# Nanobody mutations at the surface of a winged helix-turn-helix regulator

## The target and its site

The target was a winged helix-turn-helix transcriptional regulator from Methanobrevibacter sp., possibly a single domain of the full protein. The binder was a nanobody (VHH) of 117 residues.

Target sequence: MNVNTQLNNFPIDNVVQLIRKKWVVQIINDLFFGKTRFHEFKENRPKLSNRVLSSCLKDMEENGLINRIVDRYDKKNVRYYLTEKGQALNKIIYEMAIFSVDNENYTDQTKTELKSVFREKLL

Starting nanobody: QVQLVESGGGLVQPGGSLRLSCAASRSTLKIIMMGWYRQAPGKERESVASHNNFGNTDYADSVKGRFTISRDNAKNTVYLQMNSLKPEDTAVYYCTTLLDGARELSWGQGTQVTVSS

A model of the two together, with the target as the first chain:
Amino acid sequence: MNVNTQLNNFPIDNVVQLIRKKWVVQIINDLFFGKTRFHEFKENRPKLSNRVLSSCLKDMEENGLINRIVDRYDKKNVRYYLTEKGQALNKIIYEMAIFSVDNENYTDQTKTELKSVFREKLL
Amino acid sequence: QVQLVESGGGLVQPGGSLRLSCAASRSTLKIIMMGWYRQAPGKERESVASHNNFGNTDYADSVKGRFTISRDNAKNTVYLQMNSLKPEDTAVYYCTTLLDGARELSWGQGTQVTVSS
């Protein structure tokens, strides 16, 4: 196996296909912060419809990023958890968050607090 | 496959405390989440608490503020500290786990908790 051949096959495309769908990155971040339920992913996201969220979660499950658990004893309690593969995206989500914090007009105190939270949850 | 062994159940008076433990055997698959369900006599089994790999916890509304789940990753053990116990907390408590890639929870045998005068 030749490393140069592997580089020429655009290995970064593999991760792009995992996260390129709208809302996937945001939902992965929510999962790292402990959200597990459908309605929780919609909080503060008025543009995220039920249909779009359902499609996003289905895609994430099919790509092996999340487990979807249907509770036979409480059928209203459907929950989503990151798989080991999904958890391996933690540093990518972290760096995206740091980039965002550094490019917004937060106070220095707020930047420090936000970065501390992301480090605790993702690292 | 994973085997789950619960302990710590028993009889306690209202207002008392108990601590449940659940040890998971070694598994070839990673344990993504550990948690607790309970089943009271004549009622359906219900979720009580869960703890994932990143330290996030979730609780049923009926136990928030009274129960605390914690996890010792080195021992593959989850704990449920139950304070301010009420007669309605009387149930068989089941340890559960979610293995990586699984679509269903794995279940322990259960431990009886009885809250009675």

Residues were numbered sequentially along each chain, without an antibody numbering scheme. The site on the target spanned strands (including Asn67, Ile69, Arg79 and Tyr81), loops (Gly34, Asp71 to Tyr73, Thr83) and helices (Phe32, Glu61, Glu84, Gln87, Lys121). Nothing was tested at the bench, and all structures and binding effects were computed. Each variant was made by mutating the best design so far and was compared with it.

## Nonpolar contacts and CDR3

As a result of p.Ile32Arg in CDR1, much of the predicted affinity was lost. The isoleucine had packed against the target's Thr83, whereas the arginine variant could not be placed with confidence. A long, charged side chain probably fitted this contact poorly.

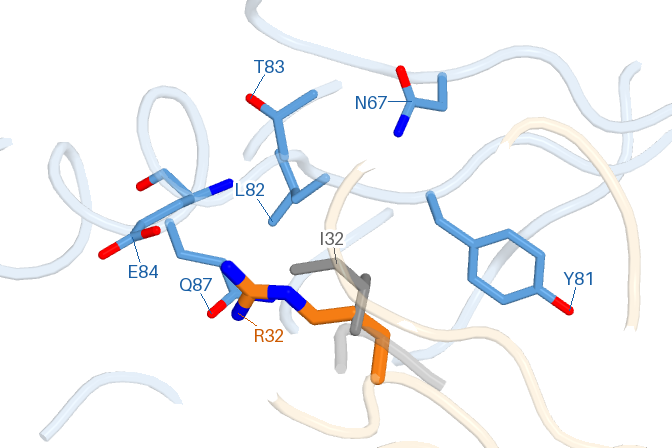
The p.Ile32Arg site, with the old side chain in gray, the new one in orange, and target residues including Tyr81, Thr83 and Glu84 in blue. Each close-up shows one of several predicted models, with close polar atoms joined by dashes; the text follows the consensus of the predictions, so the two can differ.

The modelled interaction between the target and the p.Phe54Glu/p.Leu98Gln variant suffered severely. Phe54 in CDR2 had rested on the target's Phe32 and Gln87, and Leu98 in CDR3 on its Asn67, Ile69 and Tyr81. No reliable arrangement emerged once both were polar. Lost hydrophobic packing was a plausible cause, although neither mutation could be blamed individually.

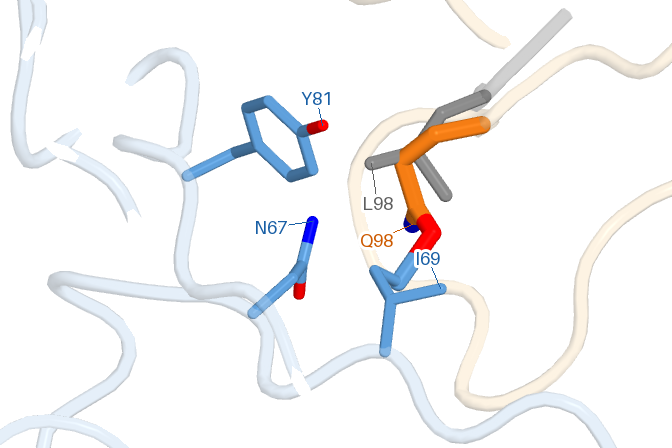
The p.Leu98Gln mutation with target Asn67, Ile69 and Tyr81.

Due to p.Met33Gln in CDR1, the predicted interaction was undermined. The methionine had lain against the target's Tyr81, and the glutamine left the binding geometry uncertain. The two side chains are similar in length, which suggested that the ring favored a nonpolar neighbor.

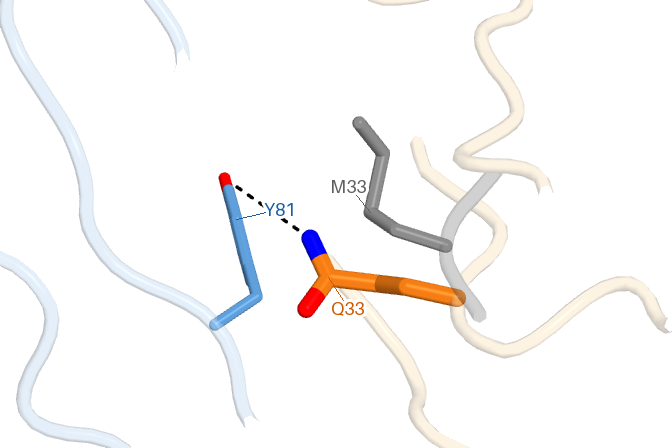
The p.Met33Gln mutation beside target Tyr81.

In the p.Phe54Asn/p.Leu105Arg variant, computed recognition of the target was essentially intact, though the variant was not adopted. Asn54 only grazed the target's Phe32 and Gln87. Arg105 in CDR3 kept the leucine's packing on target Ile69 and hydrogen-bonded to Tyr81, but approached the like-charged Arg79. Elsewhere, the nanobody's Arg103 gained a backbone hydrogen bond to target Val70, while its Tyr37 lost contact with target Asp71. Gains and losses may have cancelled.

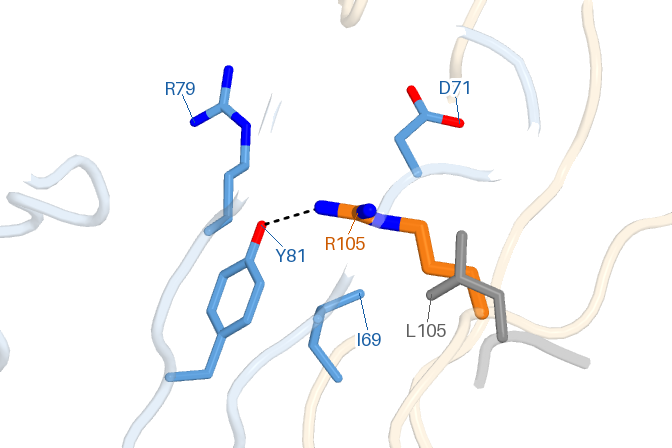
The p.Leu105Arg mutation among target Ile69, Asp71, Arg79 and Tyr81.

The p.Leu98Phe/p.Glu104Tyr variant was predicted to bind far worse. Leu98 had packed on the target's strands, and Glu104, also in CDR3, had formed a salt bridge with target Arg72. The model found no dependable placement for the variant. Crowding by the phenylalanine, loss of the charge pair, or both could have been responsible.

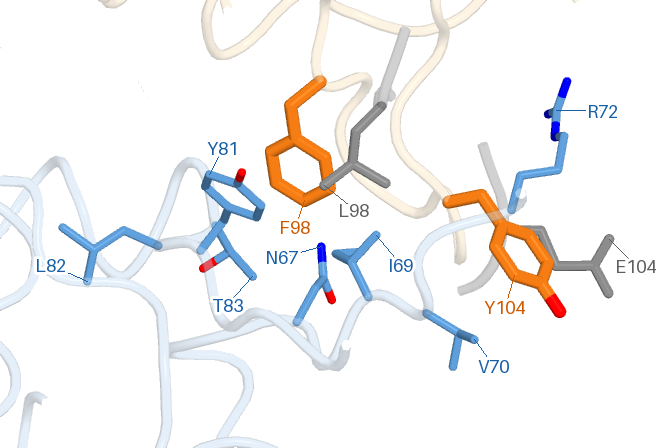
The p.Leu98Phe/p.Glu104Tyr mutations with target residues including Ile69, Arg72 and Tyr81.

In the model, the CDR3 variant p.Asp100Glu/p.Arg103Leu looked like a much poorer binder than the best design so far. Asp100 had packed on the target's Glu84 and hydrogen-bonded to its backbone despite their shared charge, while Arg103 had paired with target Glu61. The variant's position was unresolved. Leucine cannot form a salt bridge, and the longer acid may have spoiled the hydrogen bond, but these effects were not separated.

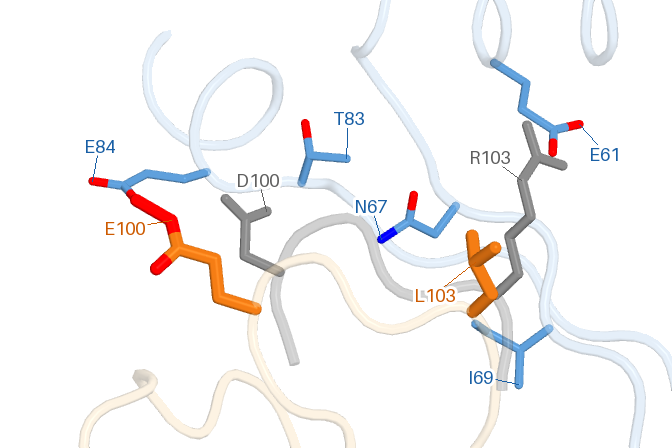
The p.Asp100Glu/p.Arg103Leu mutations with target residues including Glu61, Thr83 and Glu84.

With p.Gly101Gln in CDR3, predicted affinity was neither gained nor lost, and the glycine was retained. Its backbone hydrogen bond to the target's Asn67 gave way to a faint contact. The nanobody's Phe54 gained packing on target Asn90 and Leu122, perhaps compensating.

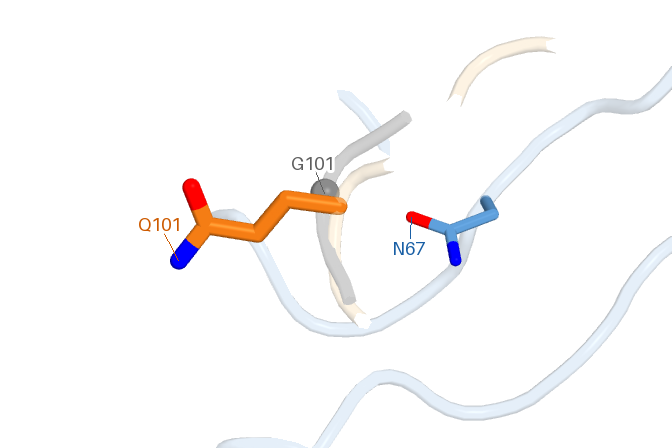
The p.Gly101Gln mutation next to target Asn67.

## Nanobody positions 56, 33 and 100

The computed interaction between the target and the p.Asn56Met variant suffered. This CDR2 asparagine had packed on the target's Gly34 and hydrogen-bonded to Lys121 and the Phe32 backbone. Methionine lacks the amide that made those bonds, a likely reason why the variant could not be confidently positioned.

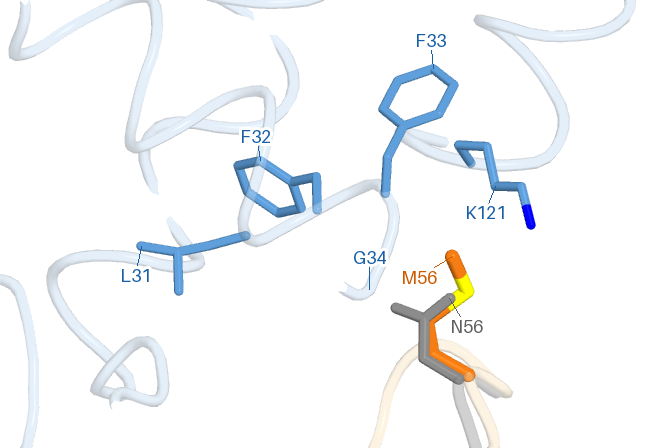
The p.Asn56Met mutation with target Leu31 to Gly34 and Lys121.

Due to p.Met33Trp, the modelled interaction was weakened. The methionine's packing on target Tyr81 had no reliably modelled replacement. Together with the glutamine result, this suggested that the position needed a side chain both nonpolar and modest in size.

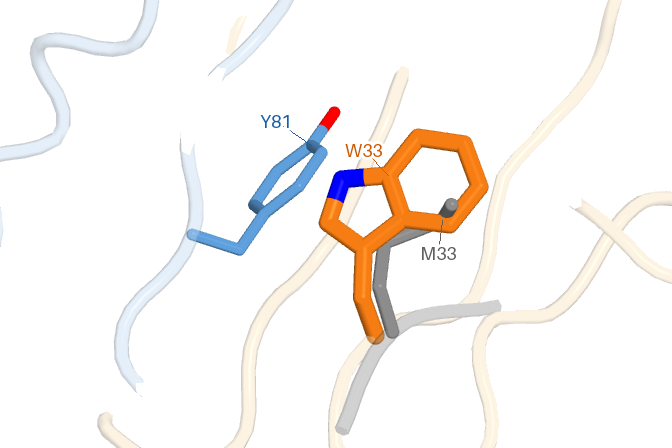
The p.Met33Trp mutation beside target Tyr81.

In the p.Asp100Gln variant, predicted recognition was far poorer. Glutamine removed the like-charge pairing with the target's Glu84, yet no trustworthy complex resulted. Both replacements tried here were longer than aspartate, so a short reach to the Glu84 backbone may have mattered more than repulsion.

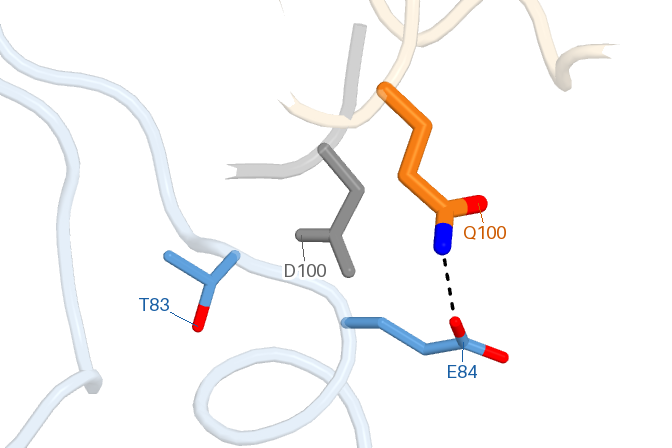
The p.Asp100Gln mutation with target Thr83 and Glu84.

## CDR1 and the middle of CDR3

The p.Lys30Ser variant was expected to bind better and became the best design so far. The CDR1 lysine had only packed against the target's Glu84, whereas the serine hydrogen-bonded to it. This apparently outweighed two losses: the packing of nanobody Tyr37 on target Asp71, and the salt bridge from nanobody Glu104 to target Arg72.

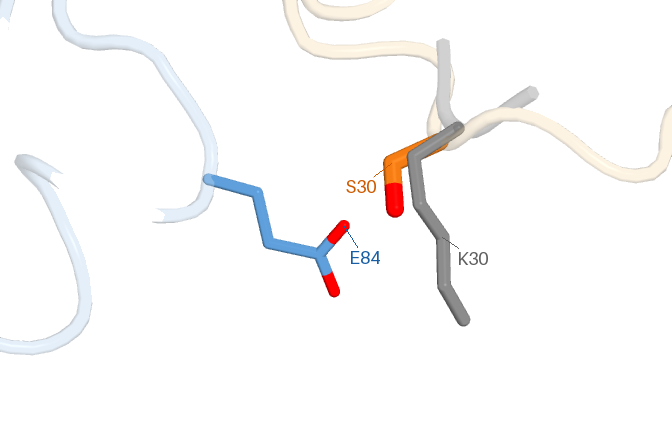
The p.Lys30Ser mutation beside target Glu84.

The p.Ala102Val variant looked, by prediction, like a weaker binder than the Ser30 design. Both side chains at this CDR3 position merely brushed the target's Asn67 and Ile69. However, the nanobody's Leu98 lost its packing on Asn67, and Gly101 its backbone hydrogen bond to the same residue. The branched valine may have shifted the loop.

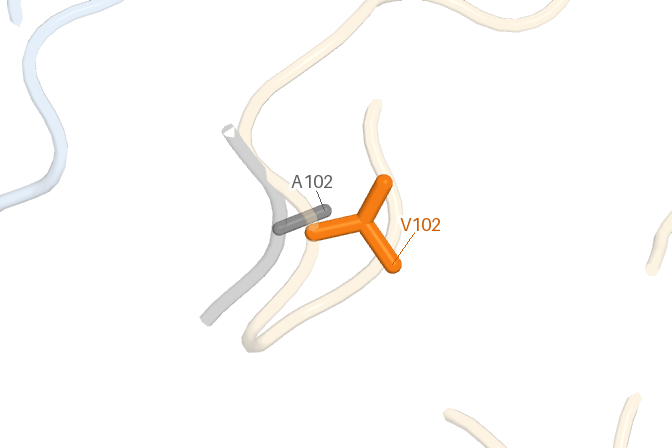
The p.Ala102Val mutation, with no target residue near enough to be drawn.

As a result of p.Ile32Val/p.Arg103Ser, predicted affinity was lost. In the Ser30 design, Ile32 had only lightly touched the target's Thr83 and its neighbors, and the valine packed on Thr83. Position 103 skimmed target Arg68 and Ile69 both before and after. These contacts did not explain the decline.

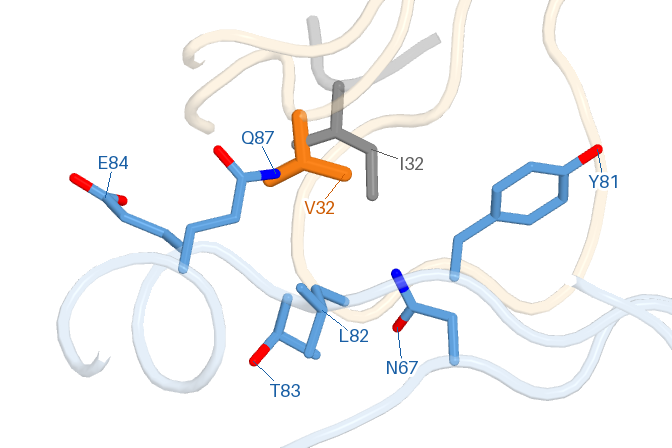
The p.Ile32Val mutation with target residues including Tyr81, Thr83 and Gln87.

The predicted interaction between the target and the p.Met33Leu variant benefited greatly, and the leucine was carried forward with Ser30. Like methionine, it packed on the target's Tyr81. Nanobody Tyr37 regained its packing on target Asp71 and Phe54 reached target Leu82, although Asn56 lost both hydrogen bonds. Leucine is nonpolar, smaller than tryptophan and less flexible than methionine, which may have suited the ring, but the contacts alone did not account for so large a gain.

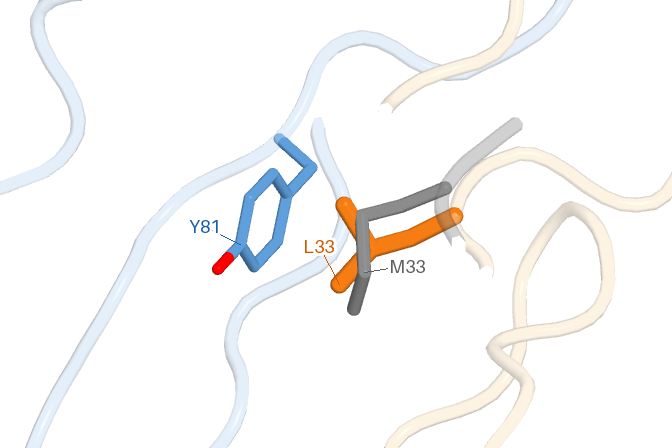
The p.Met33Leu mutation beside target Tyr81.

## CDR2 and the end of CDR3

Due to p.Asn52Asp/p.Glu104Asp, the computed interaction was reinforced, and both mutations were kept. Asn52 in CDR2 had made no steady contact, and the aspartate just touched the target's Leu31 and Gly34. Glu104 had been only grazing target Ile69, whereas Asp104 restored the salt bridge to Arg72.

Nanobody Asn56 recovered its bond to the target's Phe32 backbone and packed on Phe33, and the Phe54 backbone bonded to target Lys121. Meanwhile, Phe54 left target Leu82, and Leu98 and Gly101 lost their contacts with target Asn67. Neither mutation was tested alone, so the credit could not be divided.

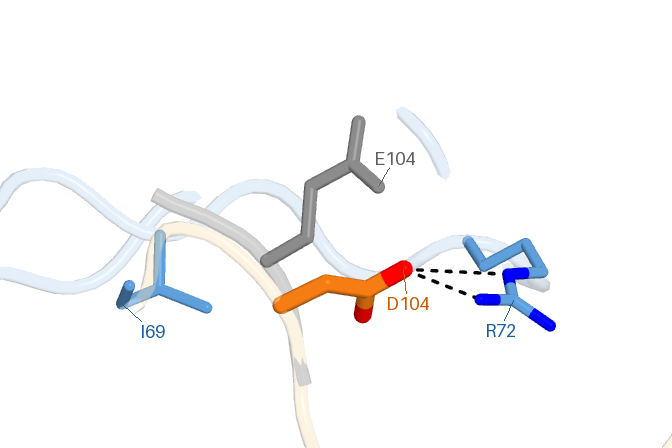
The p.Glu104Asp mutation with target Ile69 and Arg72.

When p.Asn56Met was made in this newer design, modelled recognition was far poorer, and the asparagine stayed. Methionine packed on the target's Gly34 and Lys121 but lacked the asparagine's hydrogen bonds to Phe32 and Lys121. The backbone bond from nanobody Phe54 to Lys121 also disappeared. Renewed CDR3 contacts with target Asn67, and Phe54 packing on target Asn90, evidently did not compensate.

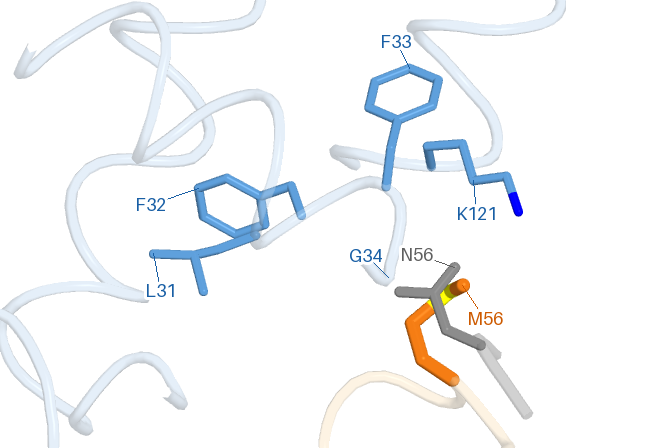
The p.Asn56Met mutation with target Leu31 to Gly34 and Lys121.

## The whole interface

The best design overall carried p.Lys30Ser/p.Met33Leu/p.Asn52Asp/p.Glu104Asp. It was predicted to bind far better than the starting nanobody, through a confidently modelled interface.

Its sequence: QVQLVESGGGLVQPGGSLRLSCAASRSTLSIILMGWYRQAPGKERESVASHDNFGNTDYADSVKGRFTISRDNAKNTVYLQMNSLKPEDTAVYYCTTLLDGARDLSWGQGTQVTVSS

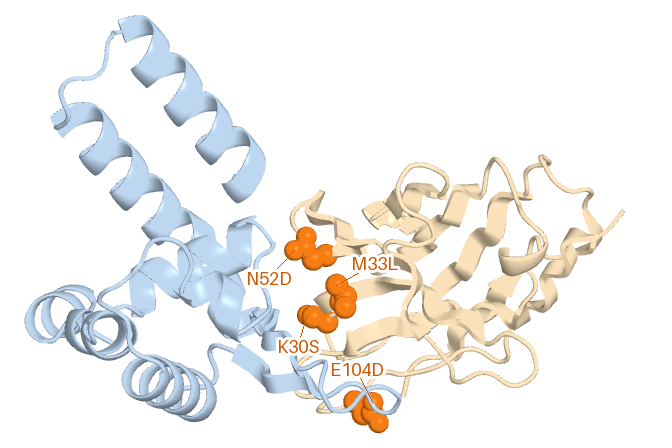
The complete complex, with the target in pale blue, the nanobody in pale orange and the side chains that differ from the start as orange spheres.

The predictions favored moderately sized nonpolar side chains against the target's Ile69, Tyr81 and Thr83: leucine at nanobody position 33, supported by Ile32 and Leu98. Around them, they favored short polar residues, with Ser30 and Asp100 bonding to target Glu84, and Asn56 to target Phe32 and Lys121. Nanobody Asp58, Arg103 and Asp104 supplied complementary charges for target Arg79, Glu61 and Arg72, respectively. Framework Tyr37, Arg45 and Trp107 covered the target's loop at Asp71 and Tyr73, although they were never varied.

The predictions disfavored arginine at nanobody position 32, glutamine or tryptophan at 33, methionine at 56, glutamine at 100 and valine at 102. Replacing Leu98 also fared badly, but was tried only alongside other mutations. Overall, they favored compact side chains that preserved the hydrogen bonds to the target's backbone.